# Side-chain swaps in a minibinder for a metal-dependent transcriptional regulator

This site on a metal-dependent transcriptional regulator mixes two kinds of chemistry. A largely helical surface of leucine, isoleucine, valine and methionine lies alongside serines, a histidine and a neighbouring aspartate and arginine. A binder has to cover the nonpolar surface while accommodating polar groups that are costly to strip of water.

Target sequence: MKIRQSAEDYLETILVLSQKKPMIRSIDVVNELGFSKPSVSIAMKNLRENGYISMDREGYITLKPAGREIAEMIYERHIFLSDMLVSLGVDRKTALEDACRIEHVISAESFEAMKRHIQEQREKAGNTGREKQEGQP

Starting binder sequence: QELSFDEQMEQEFARIYEEFQRKAASESGGEARETLKGIEAFLRLWGYFQKDLAGRRAARRARQ

Structure prediction before any mutation:
């Protein structure tokens, strides 16, 4: 399913906030992203109507399975891309900014292909070098 | 014929860049502008990879 870039940002933000707080509301999303309250309200309504989140009568937000799947996918891209950039020598702040820009435009197919190639290479290299214990025989 | 890891990554970067260009061409207004910012960030990533690859090749040649 193709979903708008802004919807992916909202779902990732809900996931990240849920790791920091036991209960989250749309105002927490407003504060985290710095978007306007009306824009966030519309986005939350859209996400709820499309089955990505639920909101109780007090406005507390929960990710539904479909929403969680998308949020986890985008969060993984963010971490993977930023870590890759840092490993290539990019300053962490710049790496996070670039990862954010790339994660919204890259297709899932392209990201998974890139990730698969890099993971396969690390697995081959990792057979001989863990954090500190593996040496050359 | 199988490609090396570095060759496979170069092919993936090129394919992703072409995909981004098609996406930007199909969009208008703010969506196109955001996609172009993503393309610029992707080109930086690709450039960093190429610099790292060149450094690894130079280091390997120096050891031989």
């Amino acid at each position: 399913m193709k979903i708008r870039q802004s919807a992916e940002d909202y779902l990732e933000t809900i996931l990240v906030l849920s790791q920091k707080k036991p209960m989250i509301r749309s105002i927490d999303v407003v504060n985290e992203l710095g978007f306007s309250k009306p824009s966030v309200s519309i986005a939350m309504k859209n996400l709820r109507e499309n089955g990505y989140i639920s909101m109780d009568r007090e406005g507390y937000i929960t990710l539904k399975p479909a929403g969680r799947e998308i949020a986890e996918m985008i969060y993984e891209r963010h971490i993977f891309l930023s870590d890759m950039l840092v490993s290539l020598g990019v300053d962490r702040k710049t790496a996070l900014e670039d990862a954010c820009r790339i994660e919204h435009v890259i297709s899932a197919e392209s990201f998974e292909a890139m990730k698969r190639h890099i993971q396969e290479q690390r697995e081959k290299a990792g057979n001989t070098g863990r954090e500190k214990q593996e040496g050359q025989p | 014929q199988e490609l090396s890891f570095d060759e496979q990554m170069e092919q993936e970067f090129a394919r992703i860049y072409e995909e981004f260009q098609r996406k930007a061409a199909s969009e208008s207004g703010g969506e196109a502008r955001e996609t172009l910012k993503g393309i610029e960030a992707f080109l930086r990533l690709w450039g960093y990879f190429q610099k790292d690859l060149a450094g690894r090749r130079a280091a390997r040649r120096a050891r031989q």

The 64-residue binder meets the site with two helices. All structures and changes in binding described here are predictions, not measurements. Each round tests a swap against the current lead, initially the starting design.

## Round 1: D52L

With leucine replacing D52 on helix 2, the binder is predicted to bind worse. The aspartate rests against target L88, which might seem a natural partner for leucine. The variant has no reliable placement on the target, however, so its contacts cannot explain the loss.

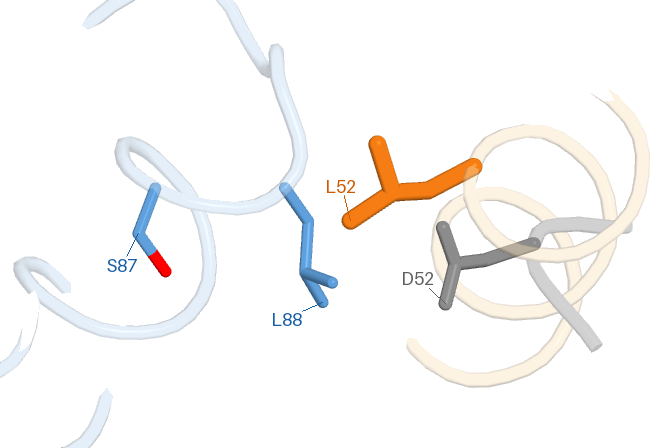
D52L near target S87 and L88, with the old side chain gray, the new one orange and target residues blue. In every panel, a dashed line is a polar contact in that particular model; the discussion ignores those that don't recur across predictions.

## Round 2: R44I

The swap R44I on helix 2 makes the modelled interaction weaker. Arginine forms a salt bridge with target D98, which isoleucine cannot do. Losing that charge pair is a likely cause, though the variant's bound position is uncertain.

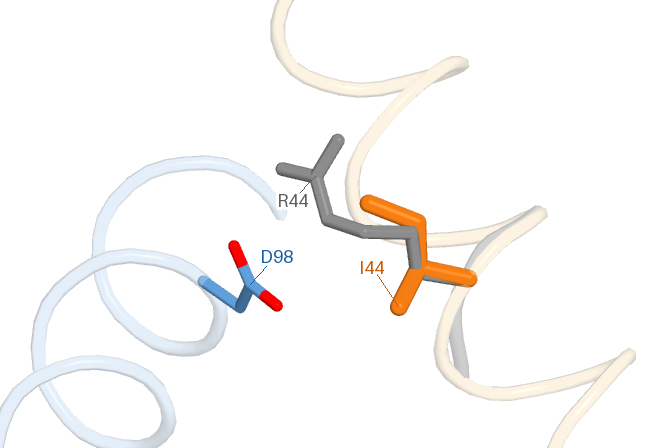
R44I beside target D98, with the variant laid onto the earlier design's pose.

## Round 3: R15F

Phenylalanine in place of R15 on helix 1 is predicted to bind worse. The arginine only grazes target S110 and A113, and the variant docks too uncertainly to show what the ring does there.

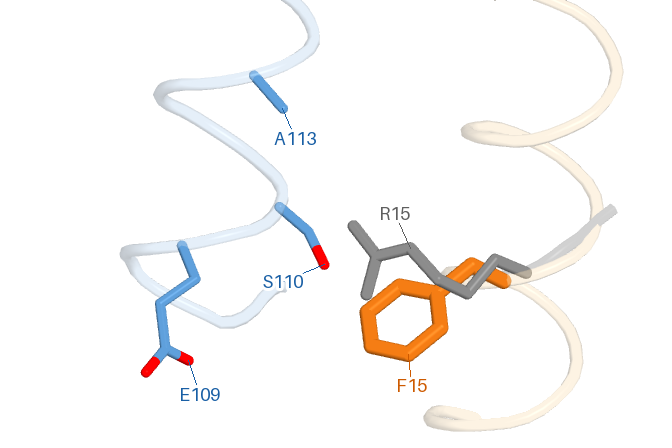
R15F with target E109, S110 and A113.

## Round 4: R15Y

The modelled interaction also gets weaker with R15Y, again without a dependable pose. Adding a hydroxyl does not rescue an aromatic ring here. Arginine's charge, flexibility or preference for helices may matter more than its light contacts suggest.

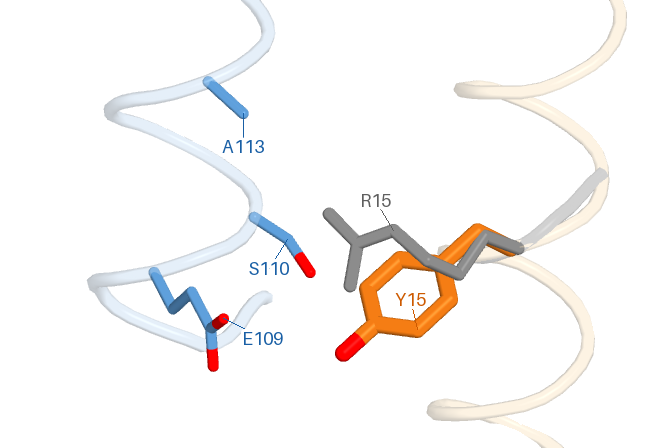
R15Y overlaid on the earlier pose, near target E109, S110 and A113.

## Round 5: F20M

With F20M on helix 1, the design is predicted to bind far better and becomes the current lead. Methionine lies against target V105 and I106, just as phenylalanine does. Elsewhere, binder I16 takes over from binder M9 in touching target M114. Since position 20 keeps its partners, the gain plausibly comes from fit: a flexible chain can follow these branched side chains more easily than a rigid ring.

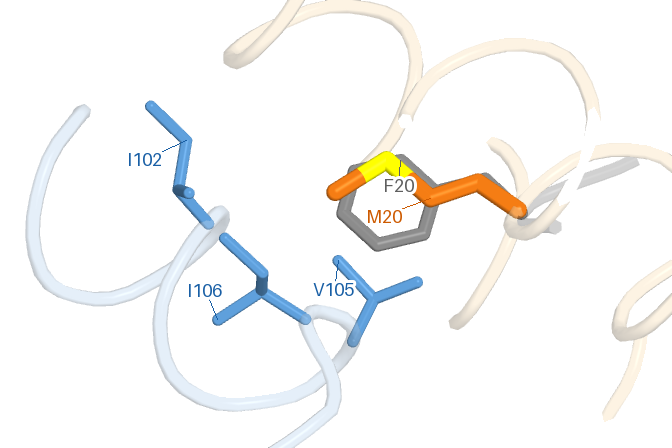
F20M beside target I102, V105 and I106.

## Round 6: E12D

Shortening E12 on helix 1 to aspartate weakens the modelled interaction. Both acids sit against target H117, and aspartate even adds a hydrogen bond to it. But binder F5 trades target I118 for E120, and binder I16 loses target M114. The new bond may not repay the lost nonpolar packing.

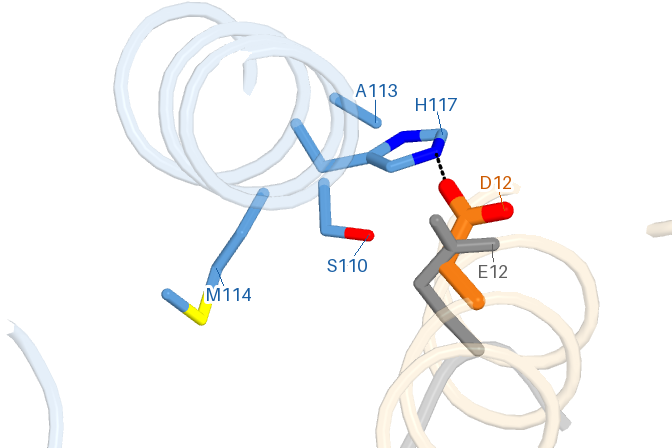
E12D with target S110, A113, M114 and H117.

## Round 7: R15P

The R15P variant is predicted to bind far worse. Arginine's contact with target S110 and A113 is marginal, yet with proline no credible complex emerges. Proline lacks a backbone amide hydrogen and restricts the chain, so it probably distorts helix 1 as well as removing whatever arginine supplies.

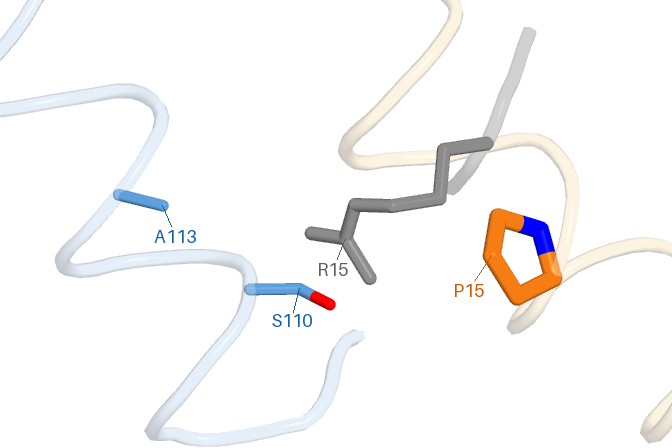
R15P placed on the earlier pose, beside target S110 and A113.

## Round 8: K37R

Predicted binding is about the same after K37R on helix 2, and the current lead stands. Lysine presses against target R101, bringing two positive charges together. Arginine only brushes R101 but keeps the charge, while binder I16 loses contact with target M114.

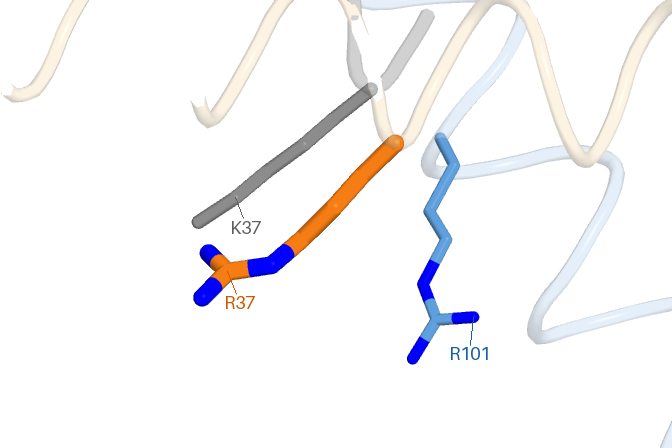
K37R next to target R101.

## Round 9: A41H

The modelled interaction gets much weaker with A41H on helix 2. Alanine's methyl group nestles against target D98 and I102. The variant cannot be placed with confidence, and a reasonable inference is that the ring needs more room than this spot offers.

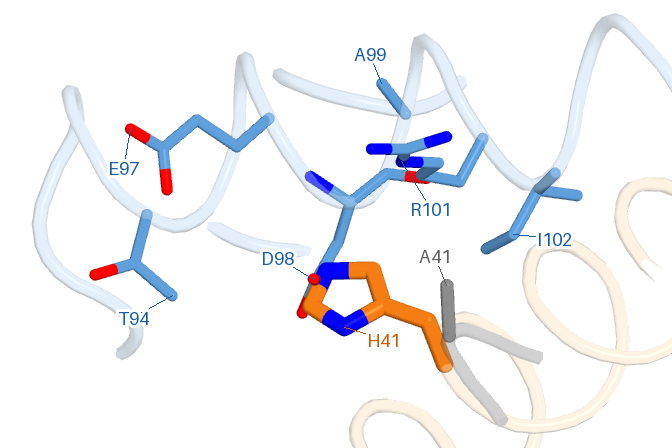
A41H superimposed on the earlier pose, among target residues including D98, R101 and I102.

## Round 10: K37G

Glycine in place of K37 is predicted to bind better, so K37G joins F20M in the current lead. Position 37 now scarcely meets target R101, while binder M9 regains target M114 and binder F49 reaches target L88. Relief of charge repulsion would explain why glycine helps and arginine does not, even though glycine usually destabilizes a helix. Its small size may also contribute.

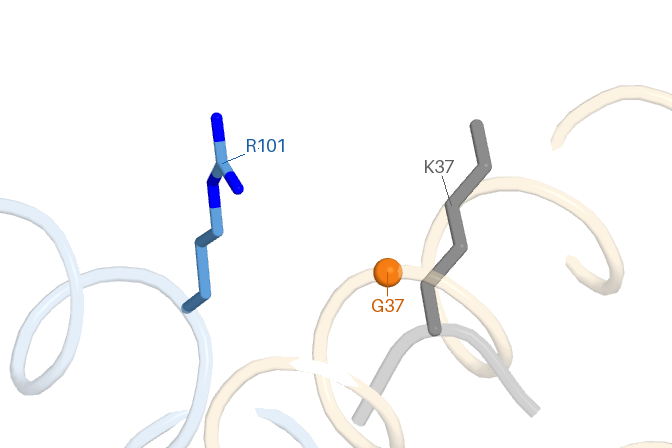
K37G next to target R101.

## Round 11: E31W

E31W on helix 2 leaves the modelled interaction far weaker. Glutamate has no consistent target partner; tryptophan skims target Q5, and binder M9 loses target I118. These modest changes do not clearly account for so large a drop.

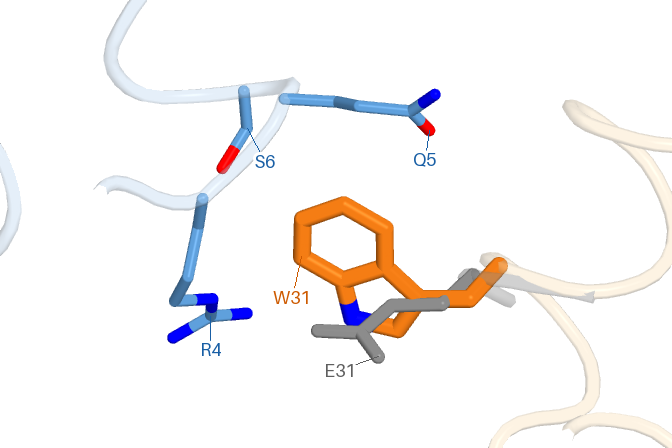
E31W near target R4, Q5 and S6.

## Round 12: M20V

With valine replacing M20, the binder is predicted to bind far worse. Methionine reaches target V105 and I106, whereas the variant has no trustworthy pose. Valine is shorter, branched near the backbone and less suited to helices. Together with phenylalanine's showing, this suggests that the position needs reach and flexibility as well as nonpolar character.

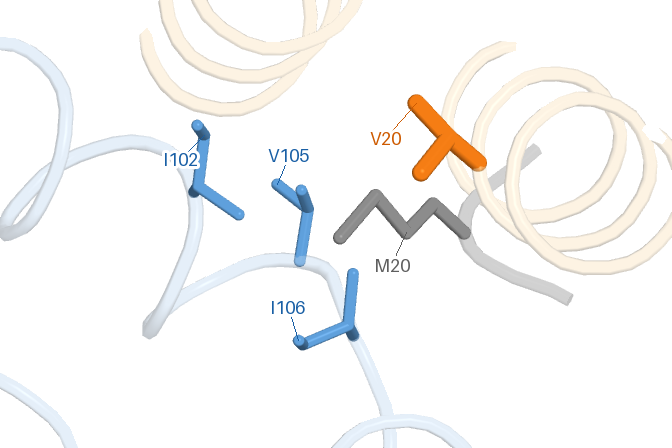
M20V beside target I102, V105 and I106.

## Round 13: A41Y

The swap A41Y makes the modelled interaction much weaker. In the current lead, alanine fits against target D98, R101 and I102. Tyrosine, like histidine, leaves the docking uncertain, supporting the idea that a ring here holds helix 2 away from the target.

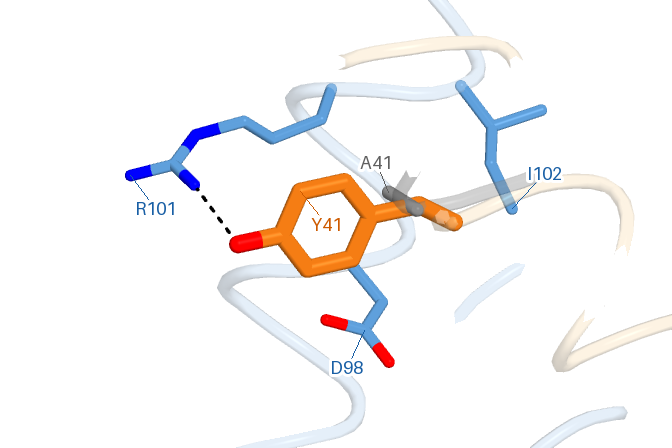
A41Y with target D98, R101 and I102.

## Round 14: G30E

The modelled interaction gets stronger with G30E on helix 2, and the swap is carried forward. Neither residue makes a lasting contact with the target, so contacts do not explain the gain. Glutamate favors helices more than glycine does and may steady the binder's own fold.

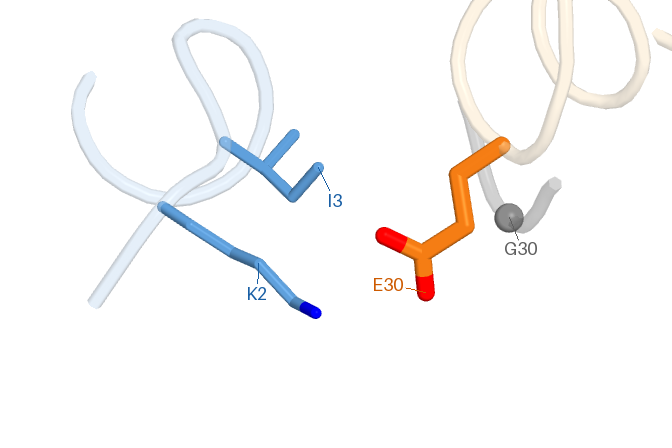
G30E shown with target K2 and I3.

## Round 15: F5N

Exchanging F5 on helix 1 for asparagine leaves predicted binding essentially unchanged, and the swap is not kept. Phenylalanine lies across target H117, I118 and Q121. Asparagine retains Q121 and hydrogen bonds to target E120, which may offset the lost packing.

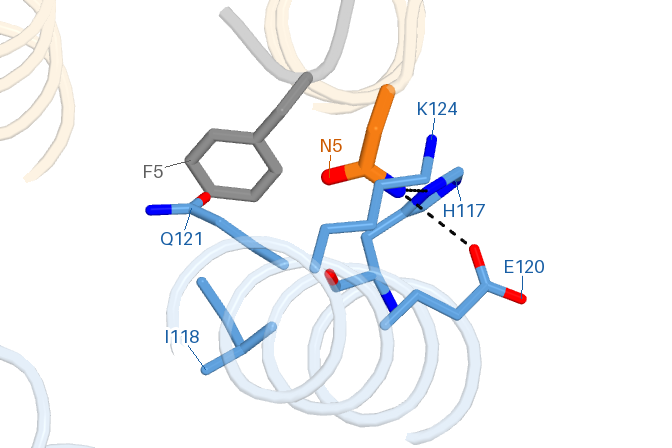
F5N among target H117, I118, E120, Q121 and K124.

## Round 16: E40W

Tryptophan in place of E40 on helix 2 is predicted to bind far worse. In the current lead, glutamate forms a salt bridge with target R101. Tryptophan finds no steady partner, so it appears to give up that attraction for nothing in return.

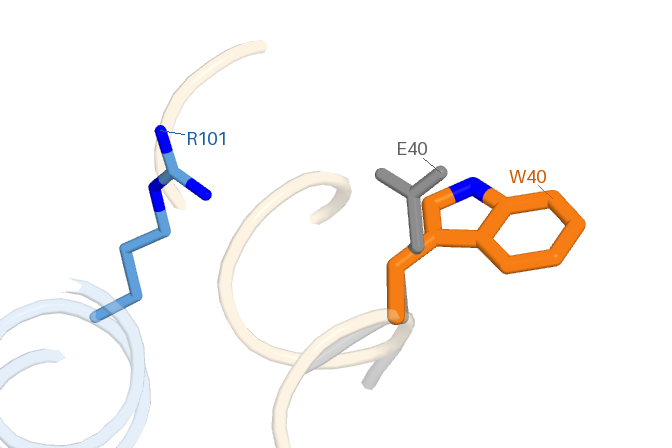
E40W beside target R101.

## Round 17: E12I

With E12I, the modelled interaction holds about level and the current lead stays. Isoleucine keeps glutamate's contact with target H117 and adds target M114, while binder F5 gains a backbone hydrogen bond to H117. The charge therefore seems dispensable. Given aspartate's result, enough carbon surface for packing may matter more.

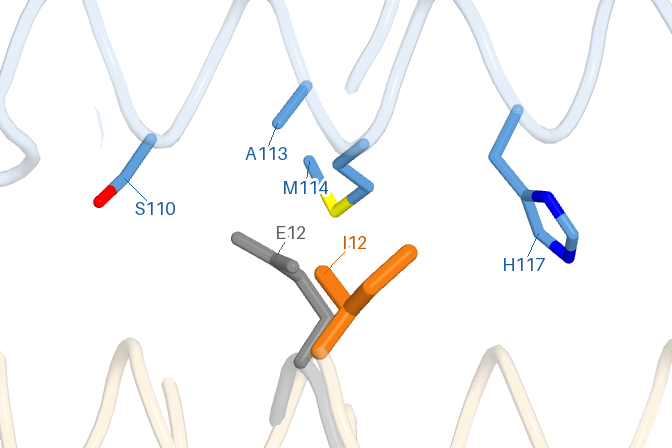
E12I with target S110, A113, M114 and H117.

## Round 18: E40D

The E40D variant is predicted to bind about as well as the current lead and does not replace it. Aspartate preserves the salt bridge with target R101. Set beside tryptophan, this suggests that negative charge counts for more here than exact length.

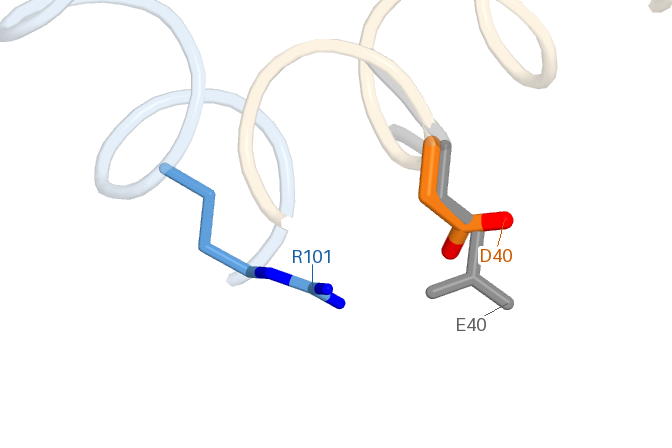
E40D beside target R101.

## The resulting design

The best design overall carries F20M, K37G and G30E. It is predicted to bind far better than the start, with a confidently modelled interface.

Final sequence: QELSFDEQMEQEFARIYEEMQRKAASESGEEARETLGGIEAFLRLWGYFQKDLAGRRAARRARQ

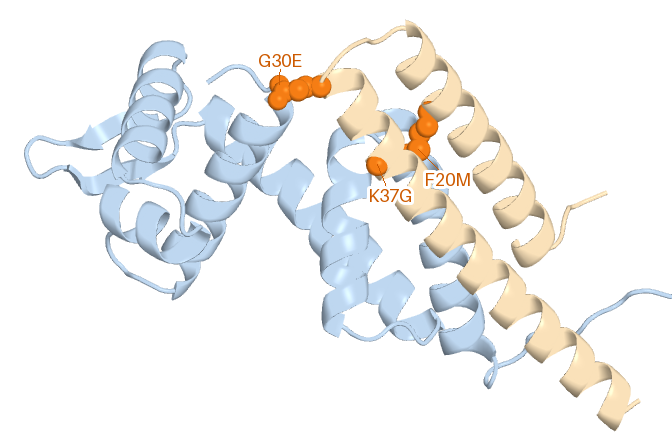
The whole final complex, with the target pale blue, the binder pale orange and side chains that differ from the start as orange spheres.

## What this target wants from a binder

On binder helix 1, the predictions favor a flexible nonpolar side chain at position 20 against target V105 and I106, with methionine well ahead of phenylalanine or valine. Binder F5, Q8, M9 and E12 gather around target H117, where position 5 tolerates asparagine and position 12 tolerates isoleucine. Binder I16 covers target I106 and S110, and binder E19 hydrogen bonds to target S107 and S110, though no swap tests either position.

On helix 2, they favor charges that complement the target: an acid at 40 for R101, arginine at 44 for D98, and glycine over a positive residue at 37. Position 41 does best as alanine among the residues tried, and position 30 prefers glutamate to glycine. Binder F42, L45 and Y48, all untested, cover the nonpolar patch of target M84, L85, L88, V90 and I102.

The predictions argue against rings at binder position 41, aromatics or proline at 15, tryptophan at 31 or 40, aspartate at 12, isoleucine at 44 and leucine at 52. No exchange of a charged residue for a large hydrophobic one improves predicted binding here, even where the original side chain has little contact with the target.